# Sequence Substitutions in a Minibinder Against the Flagellar Assembly Factor FliW

A single phenylalanine, held in a helix, is the only large aromatic side chain at the site studied here on FliW from Paenibacillus, a protein that takes part in building the bacterial flagellum. No binding was measured: the structures and the effects described below are all the output of computation.

Target sequence: MNVDSPVFLFDQGIPGFENLRQFIFLEIEGNIPMRLMKSLEDQHISLLVVSPFFIYPEYEWELSEPVKQELLIKTEADVEVWSIVTLPAEPSQATLNLLAPLVLNRNEKVGKQLILHDSTYSSRAPLIRA

Starting binder sequence: PLSKTQKKILLFLSFLVKAIKRYEENGGGGDDDVYNSVVIPDDDDYEFLYEFSIDKNGNLDVRARPVRRRRRRRRR

Co-folded model of the target and the binder:
Amino acid sequence: MNVDSPVFLFDQGIPGFENLRQFIFLEIEGNIPMRLMKSLEDQHISLLVVSPFFIYPEYEWELSEPVKQELLIKTEADVEVWSIVTLPAEPSQATLNLLAPLVLNRNEKVGKQLILHDSTYSSRAPLIRA
Amino acid sequence: PLSKTQKKILLFLSFLVKAIKRYEENGGGGDDDVYNSVVIPDDDDYEFLYEFSIDKNGNLDVRARPVRRRRRRRRR
């Protein structure tokens, strides 16, 4: 067992995969702002995630104090944000979920998928903005 | 027009979709077969080779390694 990538614990899983709690995020080199989010518990599960700030620089929202406490977040340097990509047959029609970001504490190795209930962000925002 | 980053993402996704289609057309394929690859420029001096492999369980893997671009010689 040679897991050099840190394992992130999603204590409540993620919607649709509530029984999967241990994930790694595999880096894709070459200035591609994406990772492969892989379950250690179910090898059939690989999700493509993207840094939403690279696609939507205007993307912003406040992290609530209860979420900061749940994720042990002390400073902004602790925080990583990723959006799950839906990849259809036509790649120019790919979307990312801005409504429900994945929030990680990179130091404590925990994460949670949030739902931004008070926002107007789309769960199916265009990944290719032309 | 698309930015440089968006063009890279679109190209990367295009070859990923083709890899998935090839995997599906081959009835799930064999163990850790590479179903597509693409060289994508990162900057003027480097390109990255991306290989898209999918195992018999449908588990996707992406390997990336840098390759050096040869500079074009100027004419006299």

That phenylalanine is the target's Phe54. Near it lies a greasy surface formed by the target's Ile28, Ile32, Met34, Leu36 and Leu87, with Pro91 and Ile128 to one side and the more polar Lys38, Gln43 and Ser46 to the other. The 76-residue binder covered this surface with its first helix, which supplied Ile9, Leu10, Phe12, Leu13, Leu16 and Val17, and with strands carrying Phe48, Tyr50, Leu60 and Val62. Each design below was compared with the baseline, the best design up to that point.

1. The first design carried Lys8Arg. Lys8, in the binder's first helix, made only slight contact with the target's Asn31 and Ile32. The substitution was predicted to stabilize the complex, and Arg8 was kept in the baseline. Arg8 touched the same two residues just as lightly. Elsewhere, binder Leu60 gained contact with Ser46 and Val62 with Ile28, while Ile9 lost Leu127. Both side chains are positively charged, and the contacts do not clearly explain the gain.

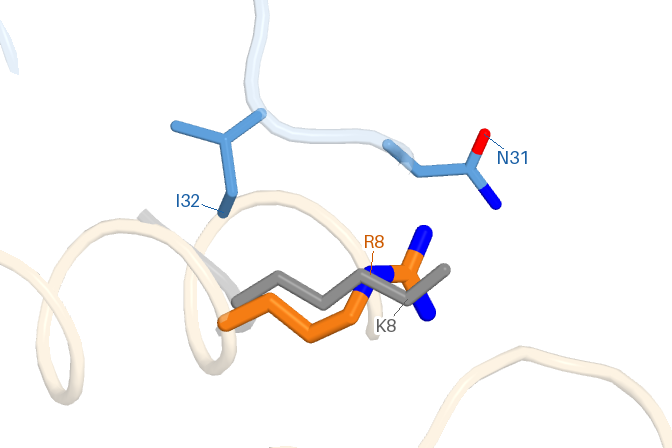
Close-up of Lys8Arg near the target's Asn31 and Ile32, with the old side chain in gray, the new one in orange and the target's residues in blue. Only one of the repeated predictions is pictured each time, with dashes for its possible hydrogen bonds; a bond that most other predictions lack is treated as absent in the text.

2. The next design combined Lys21Arg/Tyr50Arg/Leu60Val/Val62Leu. Binder Tyr50 lay against the target's Ile28 and Ile32, and its side chain hydrogen-bonded to the backbone of Glu29. Leu60 covered Leu36 and Ser46, Val62 met Ile28, and Lys21 grazed Ala89. The design was far inferior by the score, and the baseline stood. The model gave no reliable placement for the variant, so new contacts cannot be described. Setting a charged Arg50 against two isoleucines may have contributed, but the four effects cannot be separated.

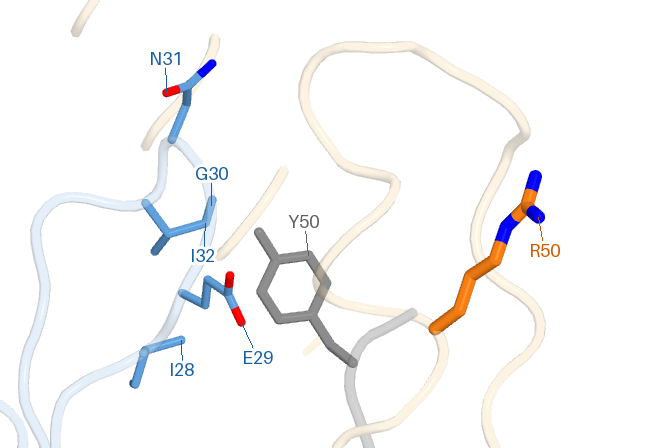
Close-up of Tyr50Arg, laid onto the earlier design's pose, near the target's Ile28, Glu29 and Ile32.

3. Leu2Tyr/Leu13Lys/Ile20Thr/Tyr50Met were then tested together. In the binder's helix, Leu13 sat on the target's Met34 and Leu87, whereas Ile20 had no steady partner. Leu2 brushed Ile128, and Tyr50 made the contacts already described. A large predicted loss followed, and none of the four was kept. Again the variant's pose could not be trusted. Lys13 would bring a positive charge to a hydrophobic patch, a plausible but unisolated cause.

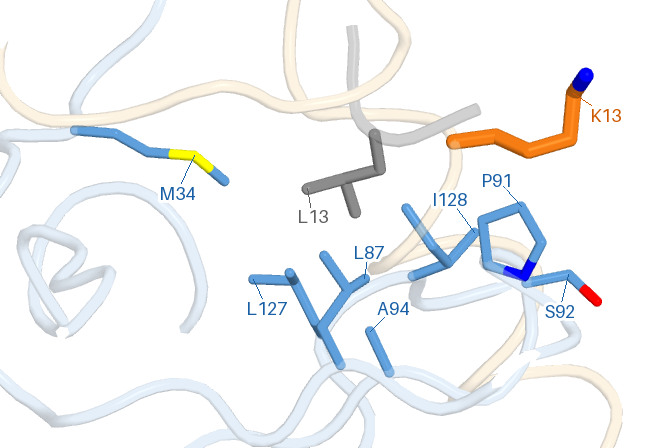
Close-up of Leu13Lys, laid onto the earlier design's pose, near the target's Met34, Leu87 and Ile128.

4. This design carried Thr5Gln/Ser14Thr/Val17Arg/Lys21Glu, all in the binder's first helix. Thr5 lay against the target's Phe54, Val17 against Leu87 and Ala89, and Ser14 and Lys21 only skimmed Pro91 and Ala89. Together they were superior by the score, and all four joined the baseline. Arg17 now also reached Pro88 and Pro91, and its side chain hydrogen-bonded to the backbone of Leu87. The other three kept their earlier contacts. The longer, polar-tipped arginine probably helped, though the group was never divided.

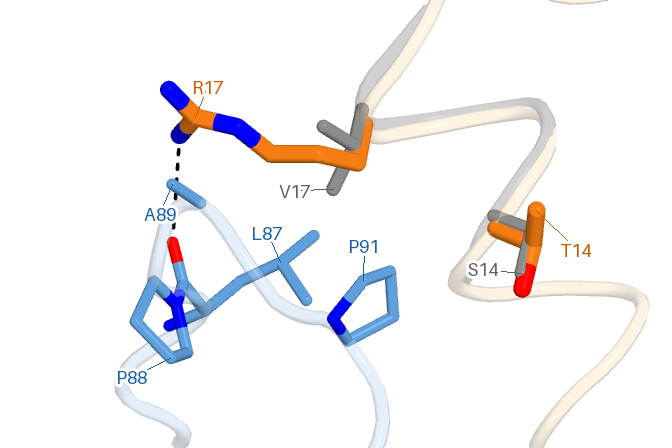
Close-up of Val17Arg and Ser14Thr near the target's Leu87, Pro88, Ala89 and Pro91.

5. The set Ile9Pro/Ile20Leu/Glu21Leu/Asn59Phe followed. Binder Ile9 packed on the target's Pro33 and Ile128, and Asn59, on a strand, hydrogen-bonded to Lys38. Ile20 and Glu21 made only light contact, with Leu87 and Ala89. The set was predicted to destabilize the complex severely, and the baseline was unchanged. No dependable interface was modelled. Proline is poorly tolerated inside a helix, so Pro9 is a likely contributor, though not a proven one.

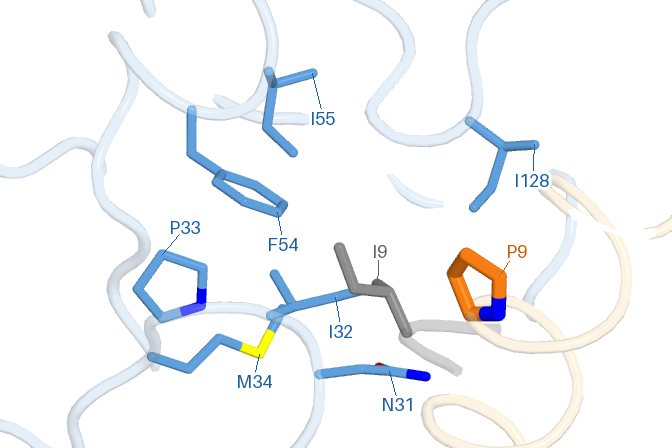
Close-up of Ile9Pro near the target's Pro33, Phe54 and Ile128.

6. Arg22Lys was tested alone. Arg22 belongs to the binder's first helix but had no steady contact with the target. The score was essentially unchanged, and the baseline kept Arg22. Lys22 likewise found no partner. An exchange of one positive side chain for another, away from the target, would be expected to matter little.

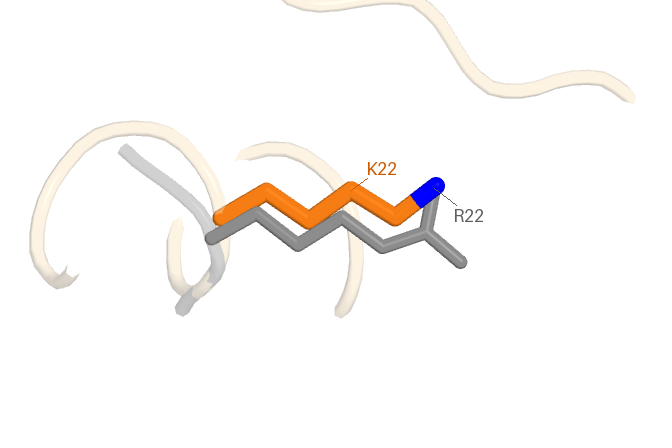
Close-up of Arg22Lys, where no target residue is close enough to be drawn.

7. Here Gln5Thr/Arg8Lys/Arg17Val/Glu21Lys returned four helix positions to their starting residues. In the baseline, Gln5 touched the target's Phe54, Arg8 grazed Asn31 and Ile32, Arg17 held the Leu87 backbone and its neighbors, and Glu21 brushed Ala89. The predicted loss was large, and the four reversions were discarded. Thr5 no longer reached Phe54, and Val17 lost both the hydrogen bond and Pro88. Lys21 did gain a side-chain hydrogen bond to the backbone of Ala89. The shorter side chains at positions 5 and 17 may account for much of the loss, though the set does not show which mattered most.

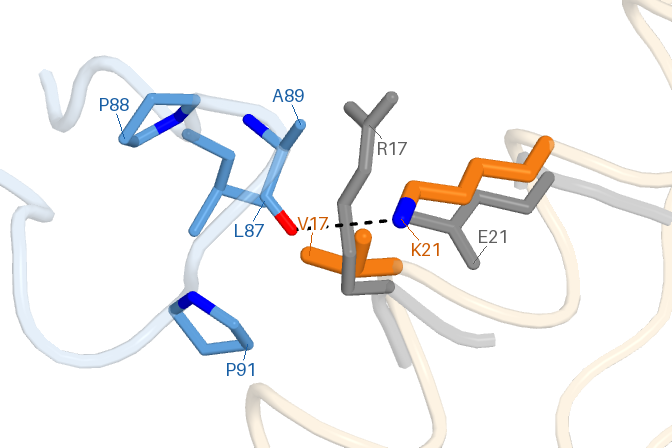
Close-up of Arg17Val and Glu21Lys near the target's Leu87, Pro88, Ala89 and Pro91.

8. Phe12Tyr/Glu21Gln/Tyr50Asp/Val62Ala came next. Binder Phe12 filled the space beside the target's Ile28, Ile32 and Met34. Tyr50 shared the two isoleucines, Val62 touched Ile28, and Glu21 skimmed Ala89. By the score this design was far inferior, and the baseline held. The variant had no credible pose. Asp50 would replace a large aromatic ring with a short, negative side chain beside hydrophobic residues, which may be part of the reason.

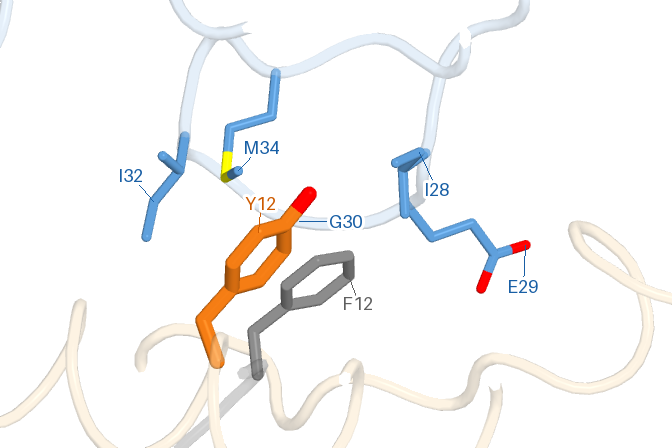
Close-up of Phe12Tyr near the target's Ile28, Ile32 and Met34.

9. Ser53Ile was a single substitution on a binder strand, at a position without steady target contact. It was neutral by the score, and Ser53 stayed. Ile53 also touched nothing on the target. Small shifts appeared elsewhere: Asn59 gained Gln43 and a hydrogen bond to Ser46, while Gln5 lost Phe54. The position's distance from the interface fits the lack of effect.

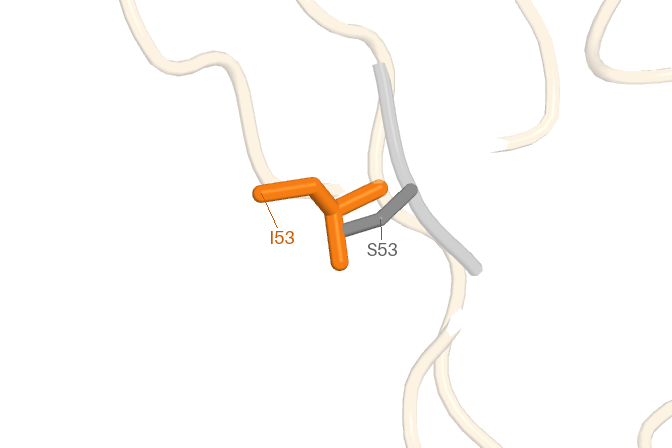
Close-up of Ser53Ile, where no target residue is close enough to be drawn.

10. Asn59Ser altered the strand residue that hydrogen-bonded to the target's Lys38. No meaningful change was predicted, and Asn59 remained in the baseline. Ser59 kept the hydrogen bond to Lys38. Serine is smaller but still polar, which probably explains why the exchange was tolerated.

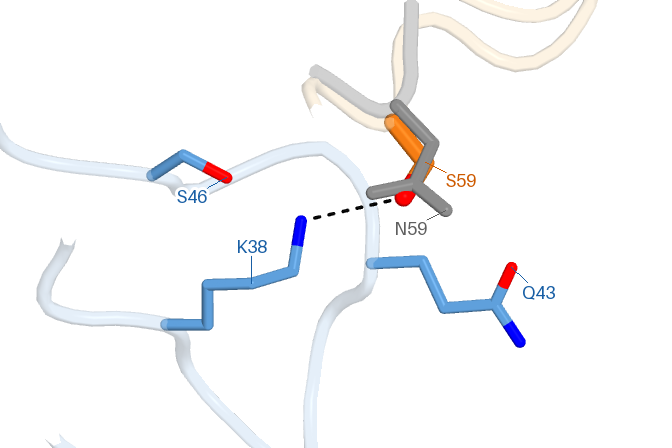
Close-up of Asn59Ser near the target's Lys38, Gln43 and Ser46.

11. Phe12His/Arg17Lys/Leu60Phe/Ala64Gly changed two helix and two strand positions. Phe12 covered the target's Ile28, Ile32 and Met34, and Arg17 bound the Leu87 backbone. Leu60 lay on Leu36 while its own backbone hydrogen-bonded to Lys38, and Ala64 rested on Glu29. The combination was predicted to destabilize the complex strongly, so nothing was carried forward. Its interface could not be modelled with confidence. Histidine is more polar than phenylalanine and may suit the greasy patch less well, but any of the four could be involved.

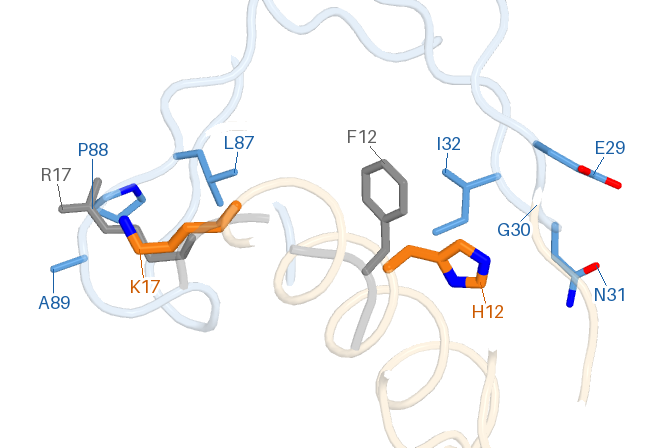
Close-up of Arg17Lys and Phe12His near the target's Ile28, Ile32, Leu87 and Pro88.

12. Arg8Val/Ile9Val/Leu13Arg/Tyr50Lys followed. Arg8 made faint contact with the target's Asn31 and Ile32, and Ile9 met Pro33 and Ile128. Leu13 covered Met34 and Leu87, and Tyr50 combined its isoleucine contacts with the hydrogen bond to Glu29. A large predicted loss resulted, leaving the baseline as it was. No trustworthy arrangement emerged. Positive charges at positions 13 and 50 would face mainly hydrophobic side chains, a likely but shared cause.

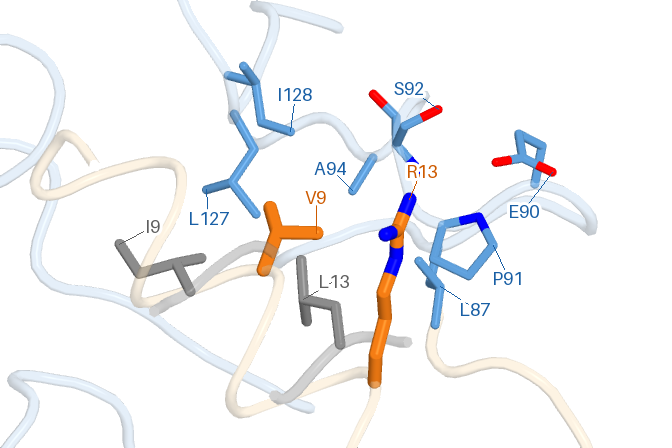
Close-up of Leu13Arg and Ile9Val near the target's Leu87, Pro91, Leu127 and Ile128.

13. Leu60Ala isolated one strand residue, whose side chain covered the target's Leu36 and whose backbone hydrogen-bonded to Lys38. Alone, it was far inferior by the score, and Leu60 was retained. Ala60 kept the backbone hydrogen bond but lost Leu36. In the helix, Leu13 gained Leu127, and Leu16 exchanged Leu87 for Leu48. The loss of hydrophobic bulk over Leu36 is the simplest explanation.

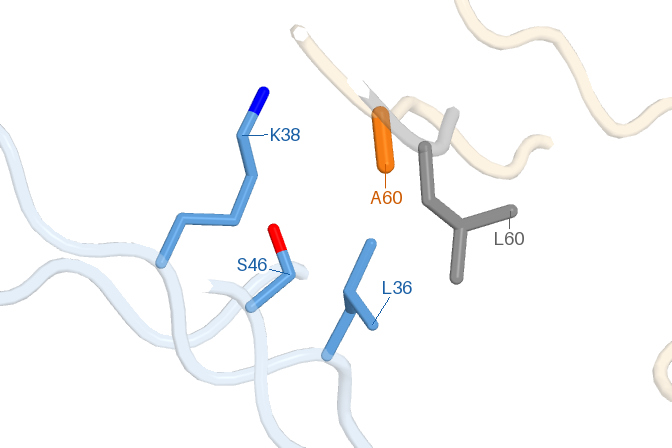
Close-up of Leu60Ala near the target's Leu36, Lys38 and Ser46.

14. Leu10Gln/Phe12Tyr/Leu13Phe/Leu60Val altered four hydrophobic positions. Leu10 packed on the target's Pro91, Ser92 and Ile128, Phe12 on Ile28, Ile32 and Met34, Leu13 on Met34 and Leu87, and Leu60 on Leu36. The complex was predicted to be much less stable, and the baseline persisted. The model settled on no reliable pose. Polar Gln10 may fit poorly against Pro91 and Ile128, but the individual contributions remain unknown.

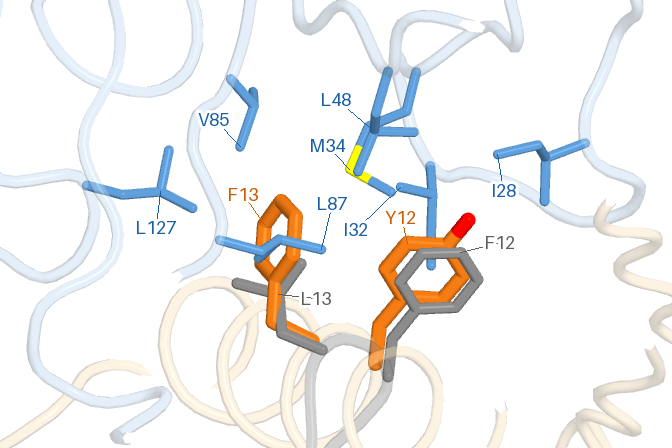
Close-up of Leu13Phe and Phe12Tyr near the target's Ile28, Ile32, Met34 and Leu87.

15. Arg22Lys/Ser53Ile/Asn59Ala/Val62Ile joined two substitutions already tried singly with two new ones. Arg22 and Ser53 lacked steady target contacts, Asn59 hydrogen-bonded to the target's Lys38, and Val62 touched Ile28. The design was superior by the score, and all four entered the baseline. Ala59 gave up the hydrogen bond and touched Gln43, while Ile62 reached Leu36 as well as Ile28. Since Lys22 and Ile53 were neutral alone, the larger hydrophobic side chain at position 62 is a reasonable, though unisolated, source of the gain.

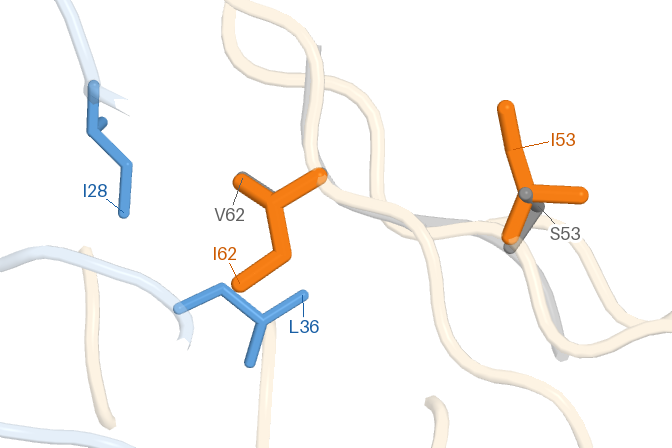
Close-up of Val62Ile and Ser53Ile near the target's Ile28 and Leu36.

16. Leu10Ser/Phe12Leu/Leu13Val/Tyr50His were tested on the new baseline. Leu10 contacted the target's Pro91 and Ser92, Phe12 its usual trio, Leu13 Met34 and Leu87, and Tyr50 the two isoleucines and the Glu29 backbone. The predicted loss was large, and all four were dropped. Ser10 only brushed Ile128, while Leu12 and Val13 both lost Met34. His50 kept the hydrogen bond but not the isoleucines. Arg8 and Ile9 gained contacts, evidently without compensating. Reduced hydrophobic coverage is the likely common cause.

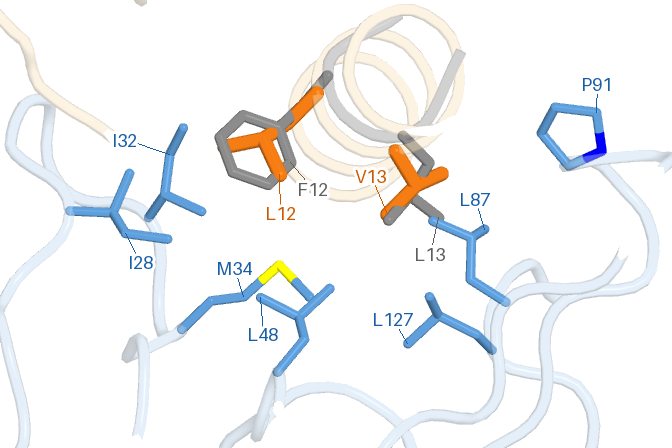
Close-up of Leu13Val and Phe12Leu near the target's Ile28, Ile32, Met34 and Leu87.

17. Phe48Tyr changed a strand residue lying on the target's Glu29 and Gly30. Alone, it was inferior by the score, and Phe48 was kept. Tyr48 still contacted both residues, and binder Asn57 and the Leu60 backbone gained contacts with His44 and Ser46. Tyrosine adds a polar hydroxyl group, but the contacts do not show why this should be unfavorable.

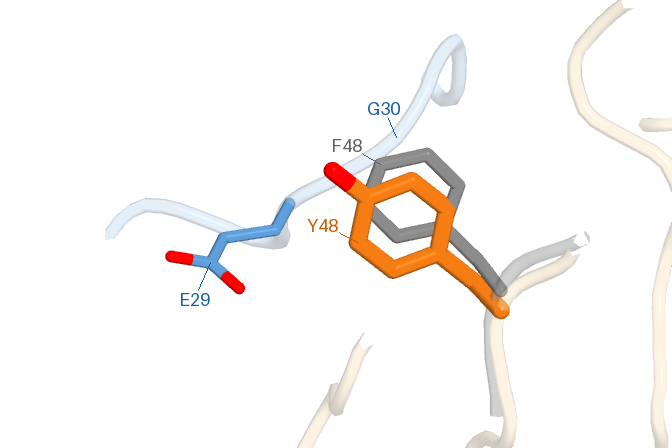
Close-up of Phe48Tyr near the target's Glu29 and Gly30.

The best design was therefore the one from the fifteenth trial. It differed from the start by Thr5Gln/Lys8Arg/Ser14Thr/Val17Arg/Lys21Glu/Arg22Lys/Ser53Ile/Asn59Ala/Val62Ile, and its predicted gain over the start was large.

Best binder sequence: PLSKQQKRILLFLTFLRKAIEKYEENGGGGDDDVYNSVVIPDDDDYEFLYEFIIDKNGALDIRARPVRRRRRRRRR

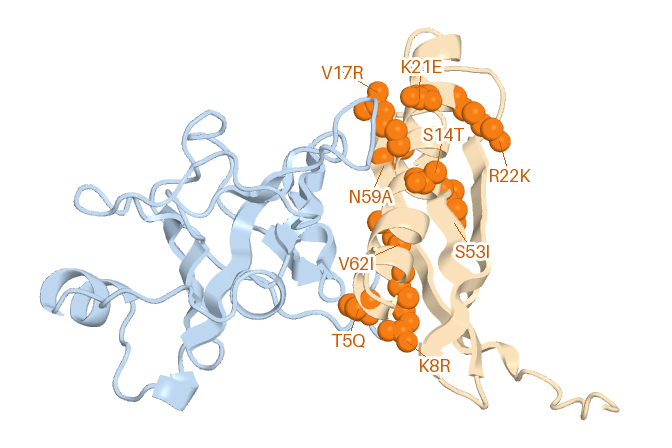
The whole final complex, with the target in pale blue, the binder in pale orange and the side chains that differ from the start as orange spheres.

For this target, the predictions favor a continuous hydrophobic face on the binder. The clearest case is position 60, where leucine over the target's Leu36 was strongly preferred to alanine in a direct test. Positions 9, 10, 12 and 13 appear to need Ile, Leu, Phe and Leu, and position 50 a tyrosine that pairs aromatic bulk with a hydrogen bond to the Glu29 backbone. Every replacement tried at these five positions belonged to a losing group, so the evidence is consistent but not separated. At position 48, phenylalanine was preferred to tyrosine in isolation.

Around this core, arginine was favored over lysine at position 8. Arg17, suited to the Leu87 backbone and nearby prolines, and Ile62, over Ile28 and Leu36, both arrived in winning groups. Position 59 accepted serine alone and alanine in company, so its hydrogen bond to Lys38 seems dispensable. Positions 22 and 53 tolerated the single changes tried. The predictions advise against placing charged or shortened side chains on the greasy patch, and against proline within the helix, though that last warning rests on one mixed design.